The target is a transcriptional repressor from Chloroflexota, possibly a single domain of it.

Target sequence: MIELATAGADFTVDDLWQSLRQKEPRLGRATVYRSVEILVNAGLLDRIEFADGRHHYRICGERHHHHLTCTQCHRVVEVDICLPAEQFKAIGQQTGFAIEGHSITLFGRCARCTAHR

Starting minibinder sequence: SLEEPLRRLERTVEEFDRENPGGPAEGEIAIERLKDKDGRPYFKITVTMRRNGKERVVVLYVSDEDLLVAVTRAVFYLVKLKESQAKNQ

Folding the sequences together gives this model.
Amino acid sequence: MIELATAGADFTVDDLWQSLRQKEPRLGRATVYRSVEILVNAGLLDRIEFADGRHHYRICGERHHHHLTCTQCHRVVEVDICLPAEQFKAIGQQTGFAIEGHSITLFGRCARCTAHR
Amino acid sequence: SLEEPLRRLERTVEEFDRENPGGPAEGEIAIERLKDKDGRPYFKITVTMRRNGKERVVVLYVSDEDLLVAVTRAVFYLVKLKESQAKNQ
């Protein structure tokens, strides 16, 4: 049914469309793109670009999407980390900027690369 | 269940289309994140449709796992409303 979309894993528009058309056979991909755009604009989905050129999406909590990159094999994983809102407010006050968003990238060696040693 | 509220939304959009034929239609979907007493998220979805100076509003409350389905189905029904106008041109 919609287990892919409700499992908290990343999904593509095609994944969501295939899940939904079982109940609505005339539902087109364009409708799914529009719905995903609405949710991204509302801050309820994160859009993630992967190296394969396809967009993936994940249901967003109150935190922004963040990335952890392996410094050896360059594999990228998504992480869900939280920075206190007070820090963004303080940065905006100190710099005079209206903070509109952020992205955090962490770097390290993945378990696969660490296990080789 | 999510199916009954979505079928009610579908019927409401179809009735609005019949009652207000012709002319361009507009639709809006507003989503508000809420938390229940246990801190679990749920969502208030407000679907607004307009045509010929008339307005209809439908509100749905859904869990976070149902959010994608509910919004996608709501978009689908609003697209059908807009396509009814396009067919008449």

All structures here, and all verdicts on whether binding rises, falls or holds steady, are computed rather than measured.

Round 1. What consequence does changing Ile31 to Leu, in the binder's first strand, have for binding? The starting design has no reliable pose on the target, so its contacts are unknown.

Prediction: Essentially none. Rearranging this hydrophobic side chain leaves the pose unsettled, and the start remains the running best.

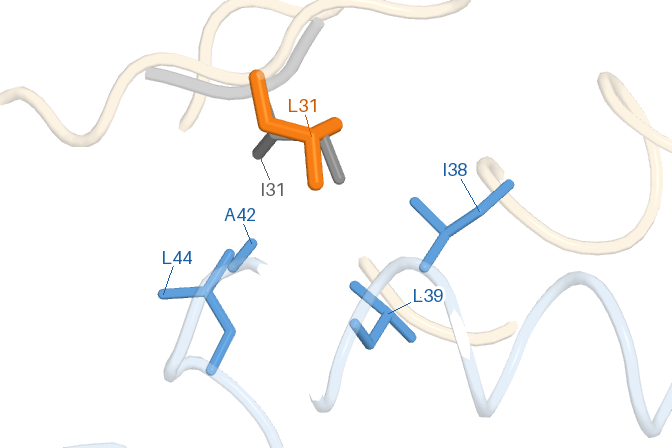
Ile31 to Leu with target Ile38, Leu39, Ala42 and Leu44; the old side chain is gray, the new one orange and the target's residues blue. The close-ups each come from a single predicted structure, whose polar contacts are dashed; the description keeps to bonds found in a majority of the models.

Round 2. Would Arg33 to Gln, in the same strand, compromise the binder's hold?

Prediction: Unlikely; the hold probably stays the same. Removing the positive charge yields no dependable pose, and the mutation is dropped.

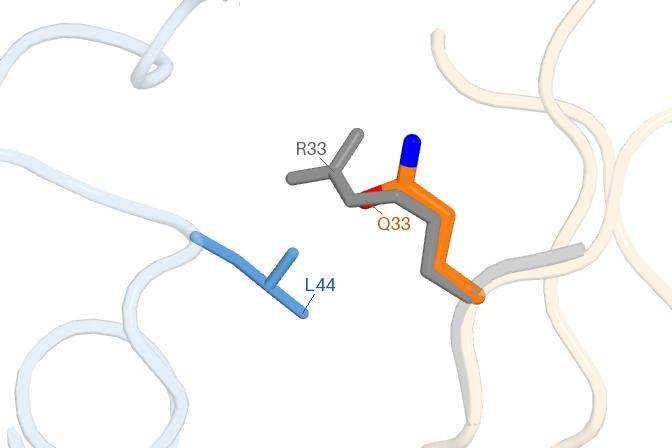
Arg33 to Gln with target Leu44, the old binder laid onto the new pose.

Round 3. Is Arg7 to His, in the binder's first helix, likely to harm binding?

Prediction: No, likely neutral. The binder's placement stays uncertain with the shorter, mostly uncharged histidine, and Arg7 is retained.

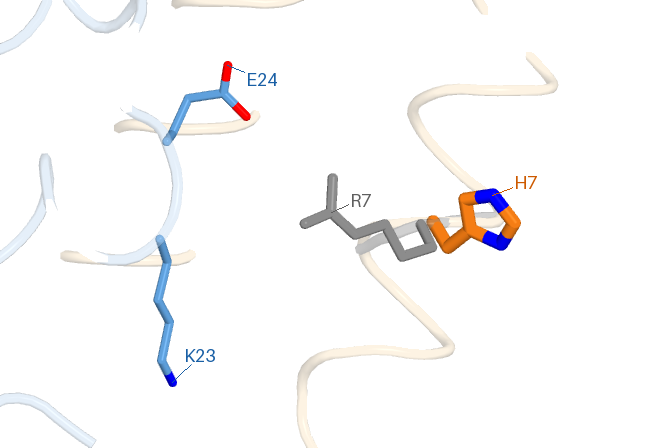
Arg7 to His with target Lys23 and Glu24.

Round 4. Does Phe76 to Asn, in the binder's second helix, reduce how well it holds on?

Prediction: No, the modelled hold is about the same, and Phe76 stays. Since neither version docks convincingly, this says little about the value of the ring.

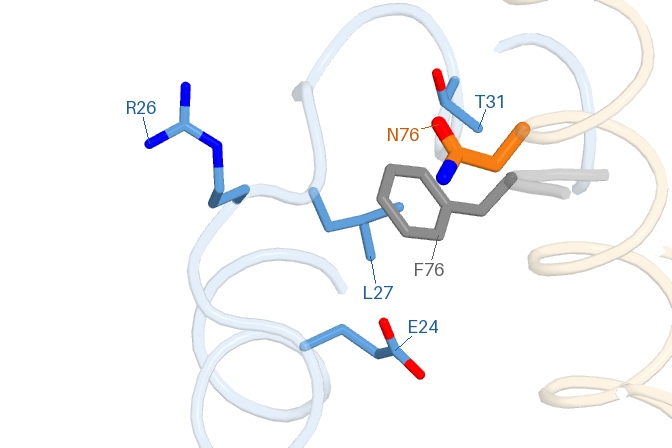
Phe76 to Asn with target Glu24, Arg26, Leu27 and Thr31.

Round 5. Does Leu67 to Val, also in the second helix, strengthen the binder's hold?

Prediction: No, computed binding stays roughly where it was. The smaller side chain brings no clear pose and is not kept.

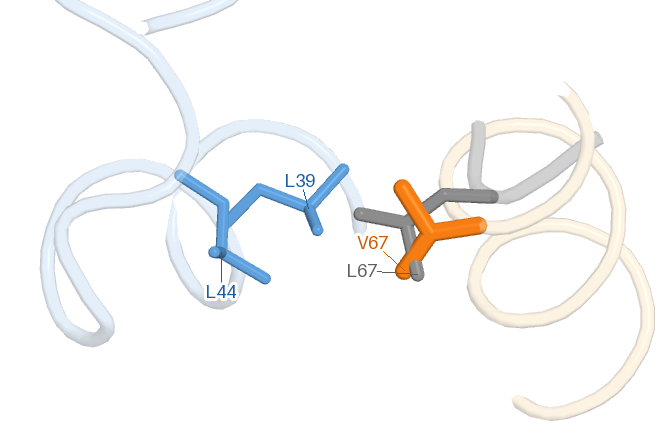
Leu67 to Val with target Leu39 and Leu44.

Round 6. What does Tyr77 to Trp, further along that binder helix, do to binding?

Prediction: Little or nothing. The larger ring leaves the pose unresolved, and the start is still the running best.

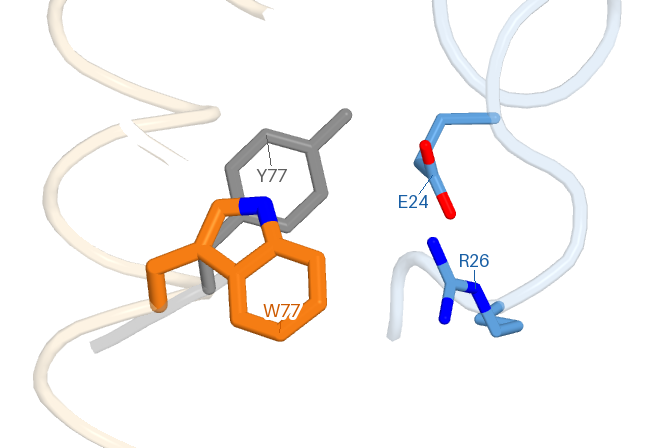
Tyr77 to Trp with target Glu24 and Arg26.

Round 7. Would Asp64 to Gln together with Val79 to Glu, both in the second helix, compromise the binder's hold?

Prediction: Unlikely; the hold is expected to tighten greatly, and both mutations enter the running best. A definite pose emerges, with binder Gln64 against target Ile59. Binder Glu79 rests on target Thr31, hydrogen-bonds to it and forms a salt bridge with target Arg34. Valine can make neither bond, so glutamate plausibly anchors the binder to this target helix, although this round alone cannot separate the two mutations.

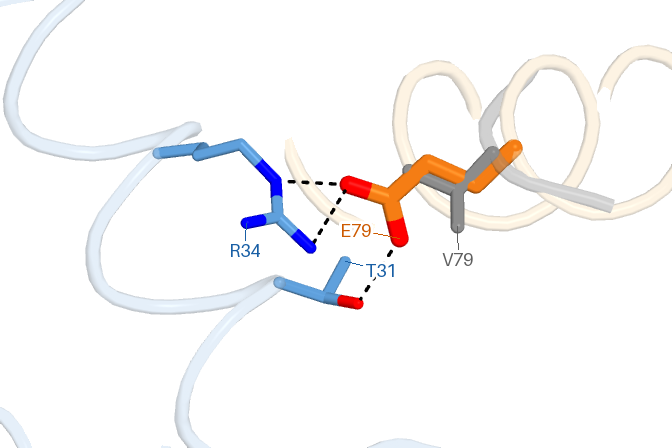
Val79 to Glu with target Thr31 and Arg34.

Round 8. Is Glu65 to Met with Phe76 to Asp likely to be harmful? In the binder's second helix, Glu65 has no lasting target contact, while Phe76 lies against Glu24, Arg26 and Leu27 of a target loop.

Prediction: Yes, likely harmful, and neither is kept. Met65 reaches target Thr6, but Asp76 retains only target Leu27. Among other shifts, binder Glu10 loses its salt bridge to target Arg26. Reduced coverage of the loop may be responsible, though either mutation could contribute.

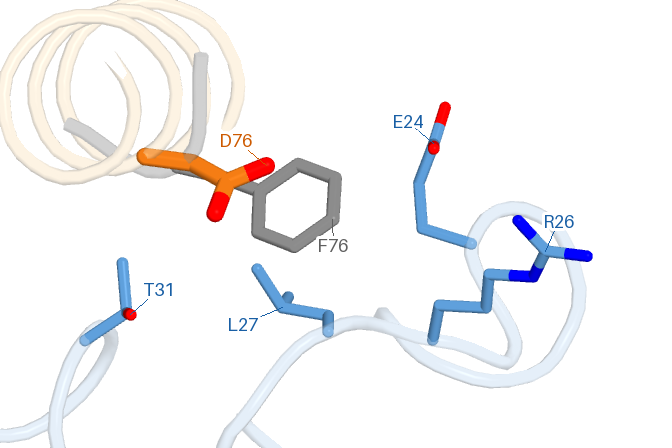
Phe76 to Asp with target Glu24, Arg26, Leu27 and Thr31.

Round 9. Does Phe76 to Thr alone, at that same loop contact, reduce the binder's hold?

Prediction: Yes, the modelled hold is reduced, so Phe76 stays. Threonine loses all three loop contacts and only grazes target Thr31. A new salt bridge from binder Arg73 to target Glu24 does not make up the difference. Threonine is probably too small to cover the surface that the ring spans.

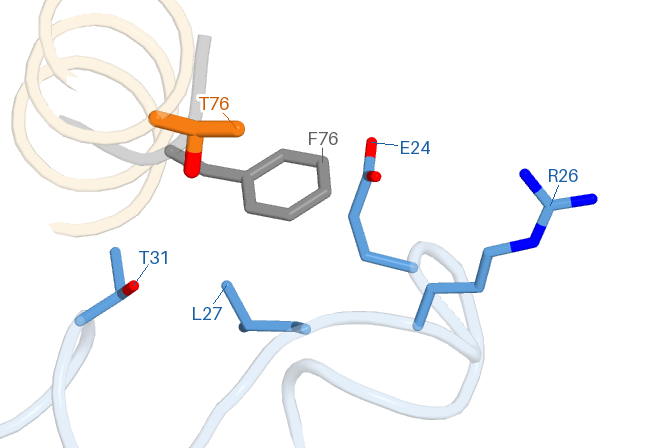
Phe76 to Thr with target Glu24, Arg26, Leu27 and Thr31.

Round 10. Does Val69 to Lys with Phe76 to Ile strengthen binding? From the binder's second helix, Val69 touches target Leu20 and Phe76 covers the target loop.

Prediction: No, computed binding gets weaker, and both are dropped. Lys69 still touches Leu20 but brings a positive charge near target Lys23, while Ile76 reaches only target Leu27. Repulsion, lost ring packing or both could explain the decline.

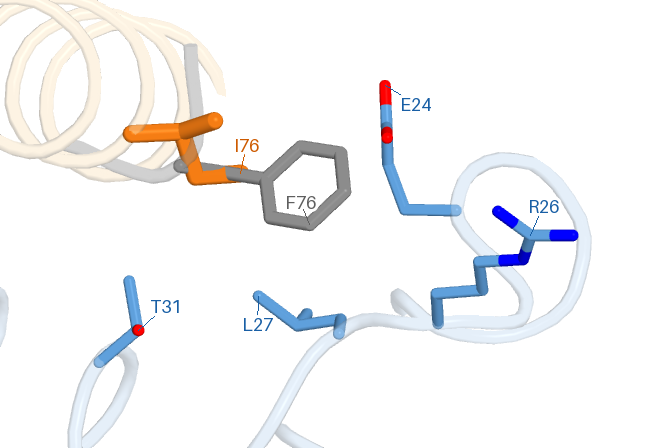
Phe76 to Ile with target Glu24, Arg26, Leu27 and Thr31.

Round 11. What consequence does Glu10 to Leu have? This residue of the binder's first helix forms a salt bridge with target Arg26 but also sits near the negative target Glu24.

Prediction: Binding is essentially unchanged, and Glu10 stays. Leucine makes no persistent target contact, so losing an attraction and a repulsion together may even out. The same bridge disappears in the previous three rounds, and now seems an unlikely cause of their declines.

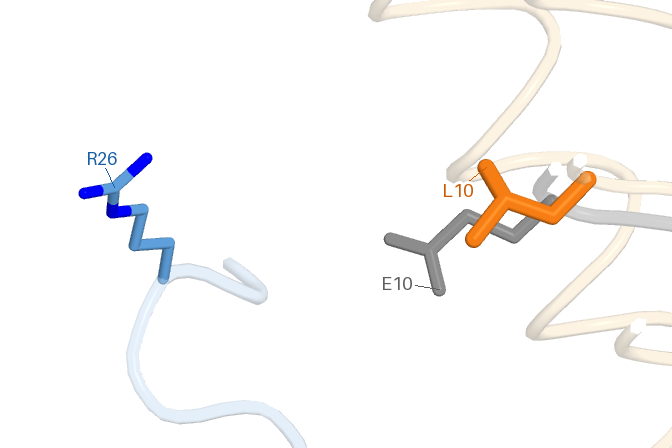
Glu10 to Leu with target Arg26.

Round 12. Would returning Gln64 to Asp compromise the binder's hold? The glutamine rests on Ile59 in a target strand.

Prediction: Unlikely; the hold probably stays the same, and Gln64 remains. Aspartate only brushes Ile59, so that packing appears dispensable. This variant differs from the start only by Val79 to Glu, which points to Glu79 as the source of the large gain in round 7.

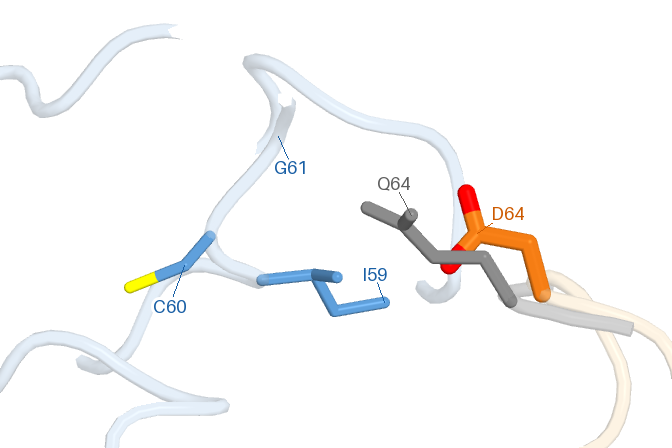
Gln64 to Asp with target Ile59, Cys60 and Gly61.

Round 13. Is Gln64 to Met with Gln85 to Glu likely to harm binding? Both lie in the binder's second helix, where Gln64 touches target Ile59 and Gln85 has no regular target partner.

Prediction: No, likely neutral, and neither is kept. Met64 still meets Ile59, Glu85 finds no partner, and binder Glu65 now touches target Thr6. Position 64 seems to tolerate polar, acidic and hydrophobic side chains alike.

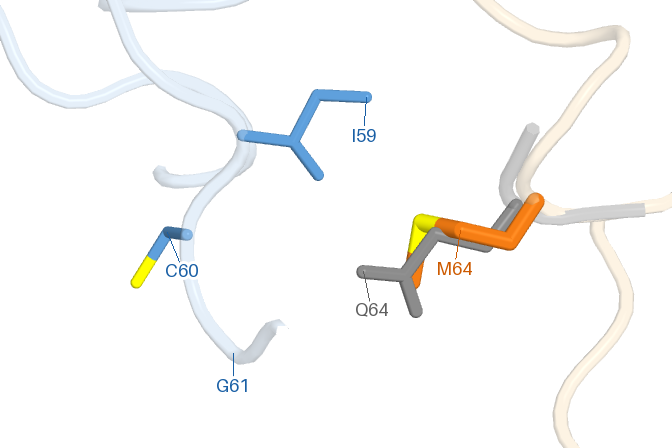
Gln64 to Met with target Ile59, Cys60 and Gly61.

Round 14. Does Arg73 to Met reduce the binder's hold? This second-helix arginine makes only glancing contact with target Lys23 and Glu24.

Prediction: No, the modelled hold becomes firmer, and Met73 joins the running best. Methionine settles against target Glu24, binder Val71 gains contact with target Ser35, and binder Glu10 loses both of its charge interactions. A flexible, neutral side chain may fit along the carbon portion of Glu24 while avoiding a positive charge beside Lys23.

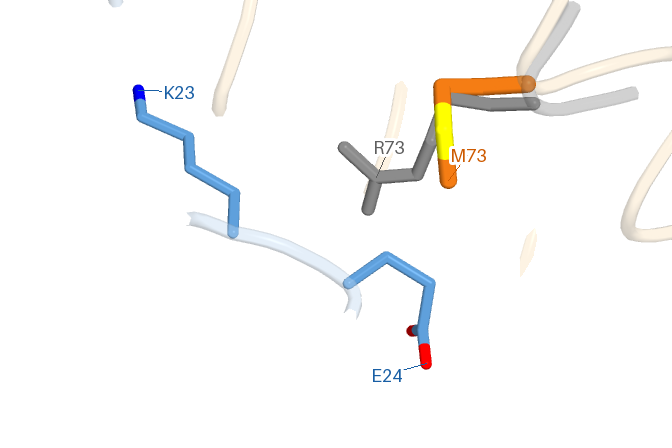
Arg73 to Met with target Lys23 and Glu24.

Round 15. Does Glu65 to Asp strengthen the binder's hold? Glu65 has no consistent target contact in the running best.

Prediction: No, expected binding stays about level, and Glu65 is retained. The shorter acid touches target Met1, while binder Gln64 slips off target Ile59. Both contacts may be too peripheral to matter much.

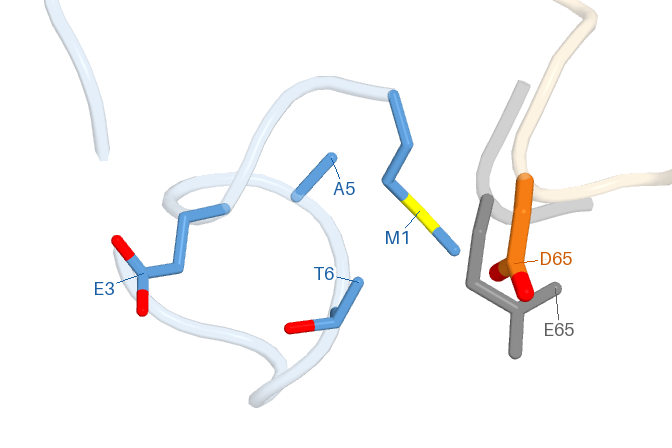
Glu65 to Asp with target Met1, Glu3, Ala5 and Thr6.

Round 16. What happens with Pro41 to Glu and Val75 to Ala together? Pro41, in the binder's second strand, lacks a stable target contact, while Val75, in its second helix, sits against target Thr31 and Ser35.

Prediction: Computed binding becomes weaker, and both are discarded. Ala75 scarcely reaches Thr31, and binder Glu79 loses its packing there too, although binder Val71 gains target Ile38. Trimming valine probably loosens the fit beside Glu79, but an effect of replacing proline cannot be excluded.

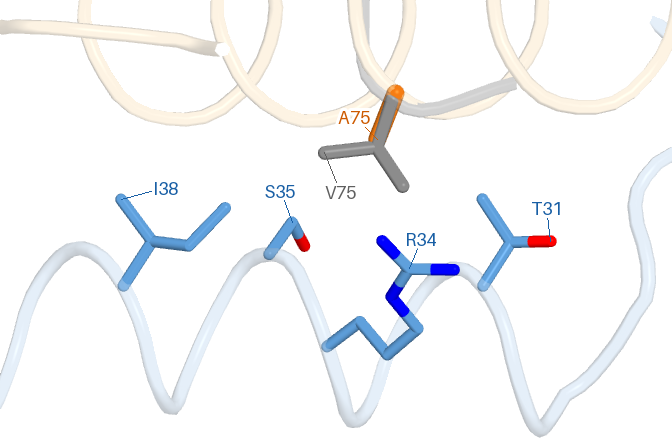
Val75 to Ala with target Thr31, Arg34, Ser35 and Ile38.

Round 17. Would Val71 to His compromise the binder's hold? This second-helix valine lies against Ser35 and Leu39 of a target helix.

Prediction: Unlikely; the hold probably tightens, and His71 enters the running best. Histidine keeps both contacts, extends to target Ile38 and hydrogen-bonds to Ser35. Binder Thr72 also gains a backbone hydrogen bond with Ser35. A ring that can both pack and hydrogen-bond seems to suit this mixed surface, outweighing the contacts lost from binder Leu67 to target Leu39 and from binder Thr72 to target Leu27.

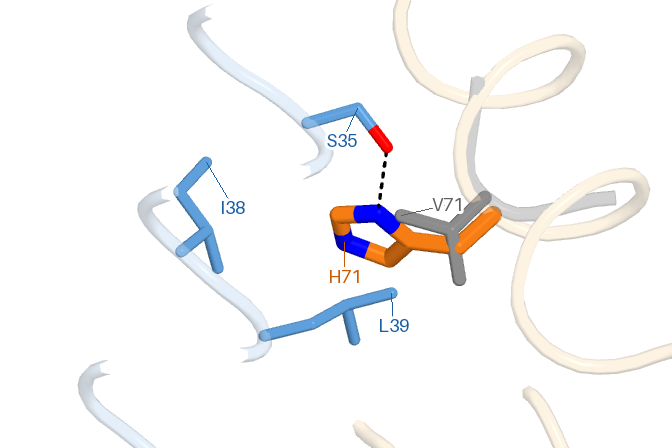
Val71 to His with target Ser35, Ile38 and Leu39.

Round 18. Is Phe76 to Tyr likely to harm binding? The binder's ring still lies across target Glu24, Arg26 and Leu27.

Prediction: No, likely neutral, so Phe76 stays. Tyrosine preserves all three contacts and adds a hydrogen bond to Glu24, while binder Glu10 loses the salt bridge to target Arg26 that it regains in round 17. The shared aromatic ring appears to be what matters, with no net benefit from the hydroxyl.

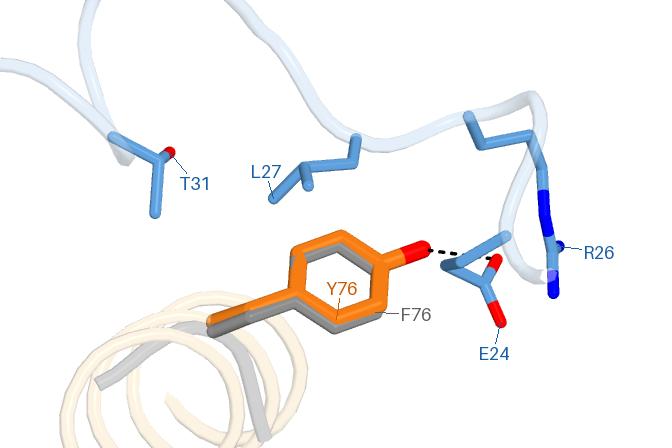
Phe76 to Tyr with target Glu24, Arg26, Leu27 and Thr31.

The overall best is the design from round 17, carrying Asp64 to Gln, Val71 to His, Arg73 to Met and Val79 to Glu. It has a confidently modelled interface and is predicted to bind far better than the start.

Final sequence: SLEEPLRRLERTVEEFDRENPGGPAEGEIAIERLKDKDGRPYFKITVTMRRNGKERVVVLYVSQEDLLVAHTMAVFYLEKLKESQAKNQ

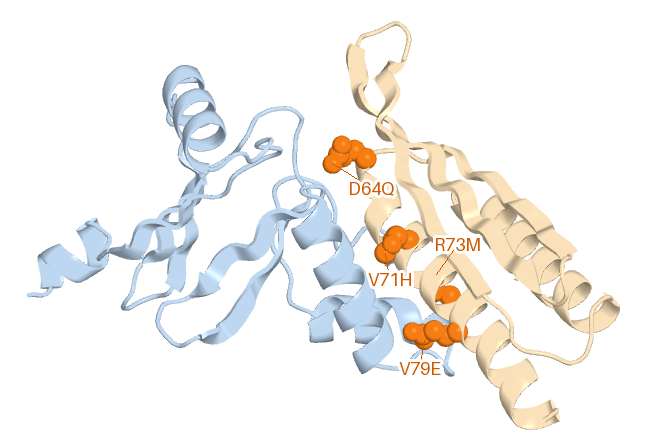
The whole final complex, with the target pale blue, the binder pale orange and the side chains that differ from the start as orange spheres.

The predictions favor a binder that engages this target mainly through its second helix. Facing the target helix from Thr31 to Leu39, they favor above all a glutamate at binder position 79, paired with target Thr31 and Arg34. They also favor histidine at 71 for packing and hydrogen bonding around target Ser35, and probably valine over alanine at 75. Facing the target loop from Glu24 to Leu27, they favor phenylalanine or tyrosine at 76 and neutral methionine over arginine at 73.

Hydrophobic packing completes the modelled interface: binder Leu68 meets target Phe11 and Leu16, binder Val69 meets target Ile2 and Leu20, and binder Ile31 and Leu67 meet target Leu44. Binder Thr72 adds packing and hydrogen bonds to target Ser35. None of these is tested alone in a well-docked design, so their individual worth is uncertain.

Binder positions 10, 64, 65 and 85 appear tolerant. The predictions argue against a small, non-aromatic side chain at 76 and, less certainly because those mutations come in pairs, against shrinking 75 or placing a positive charge at 69 beside target Lys23.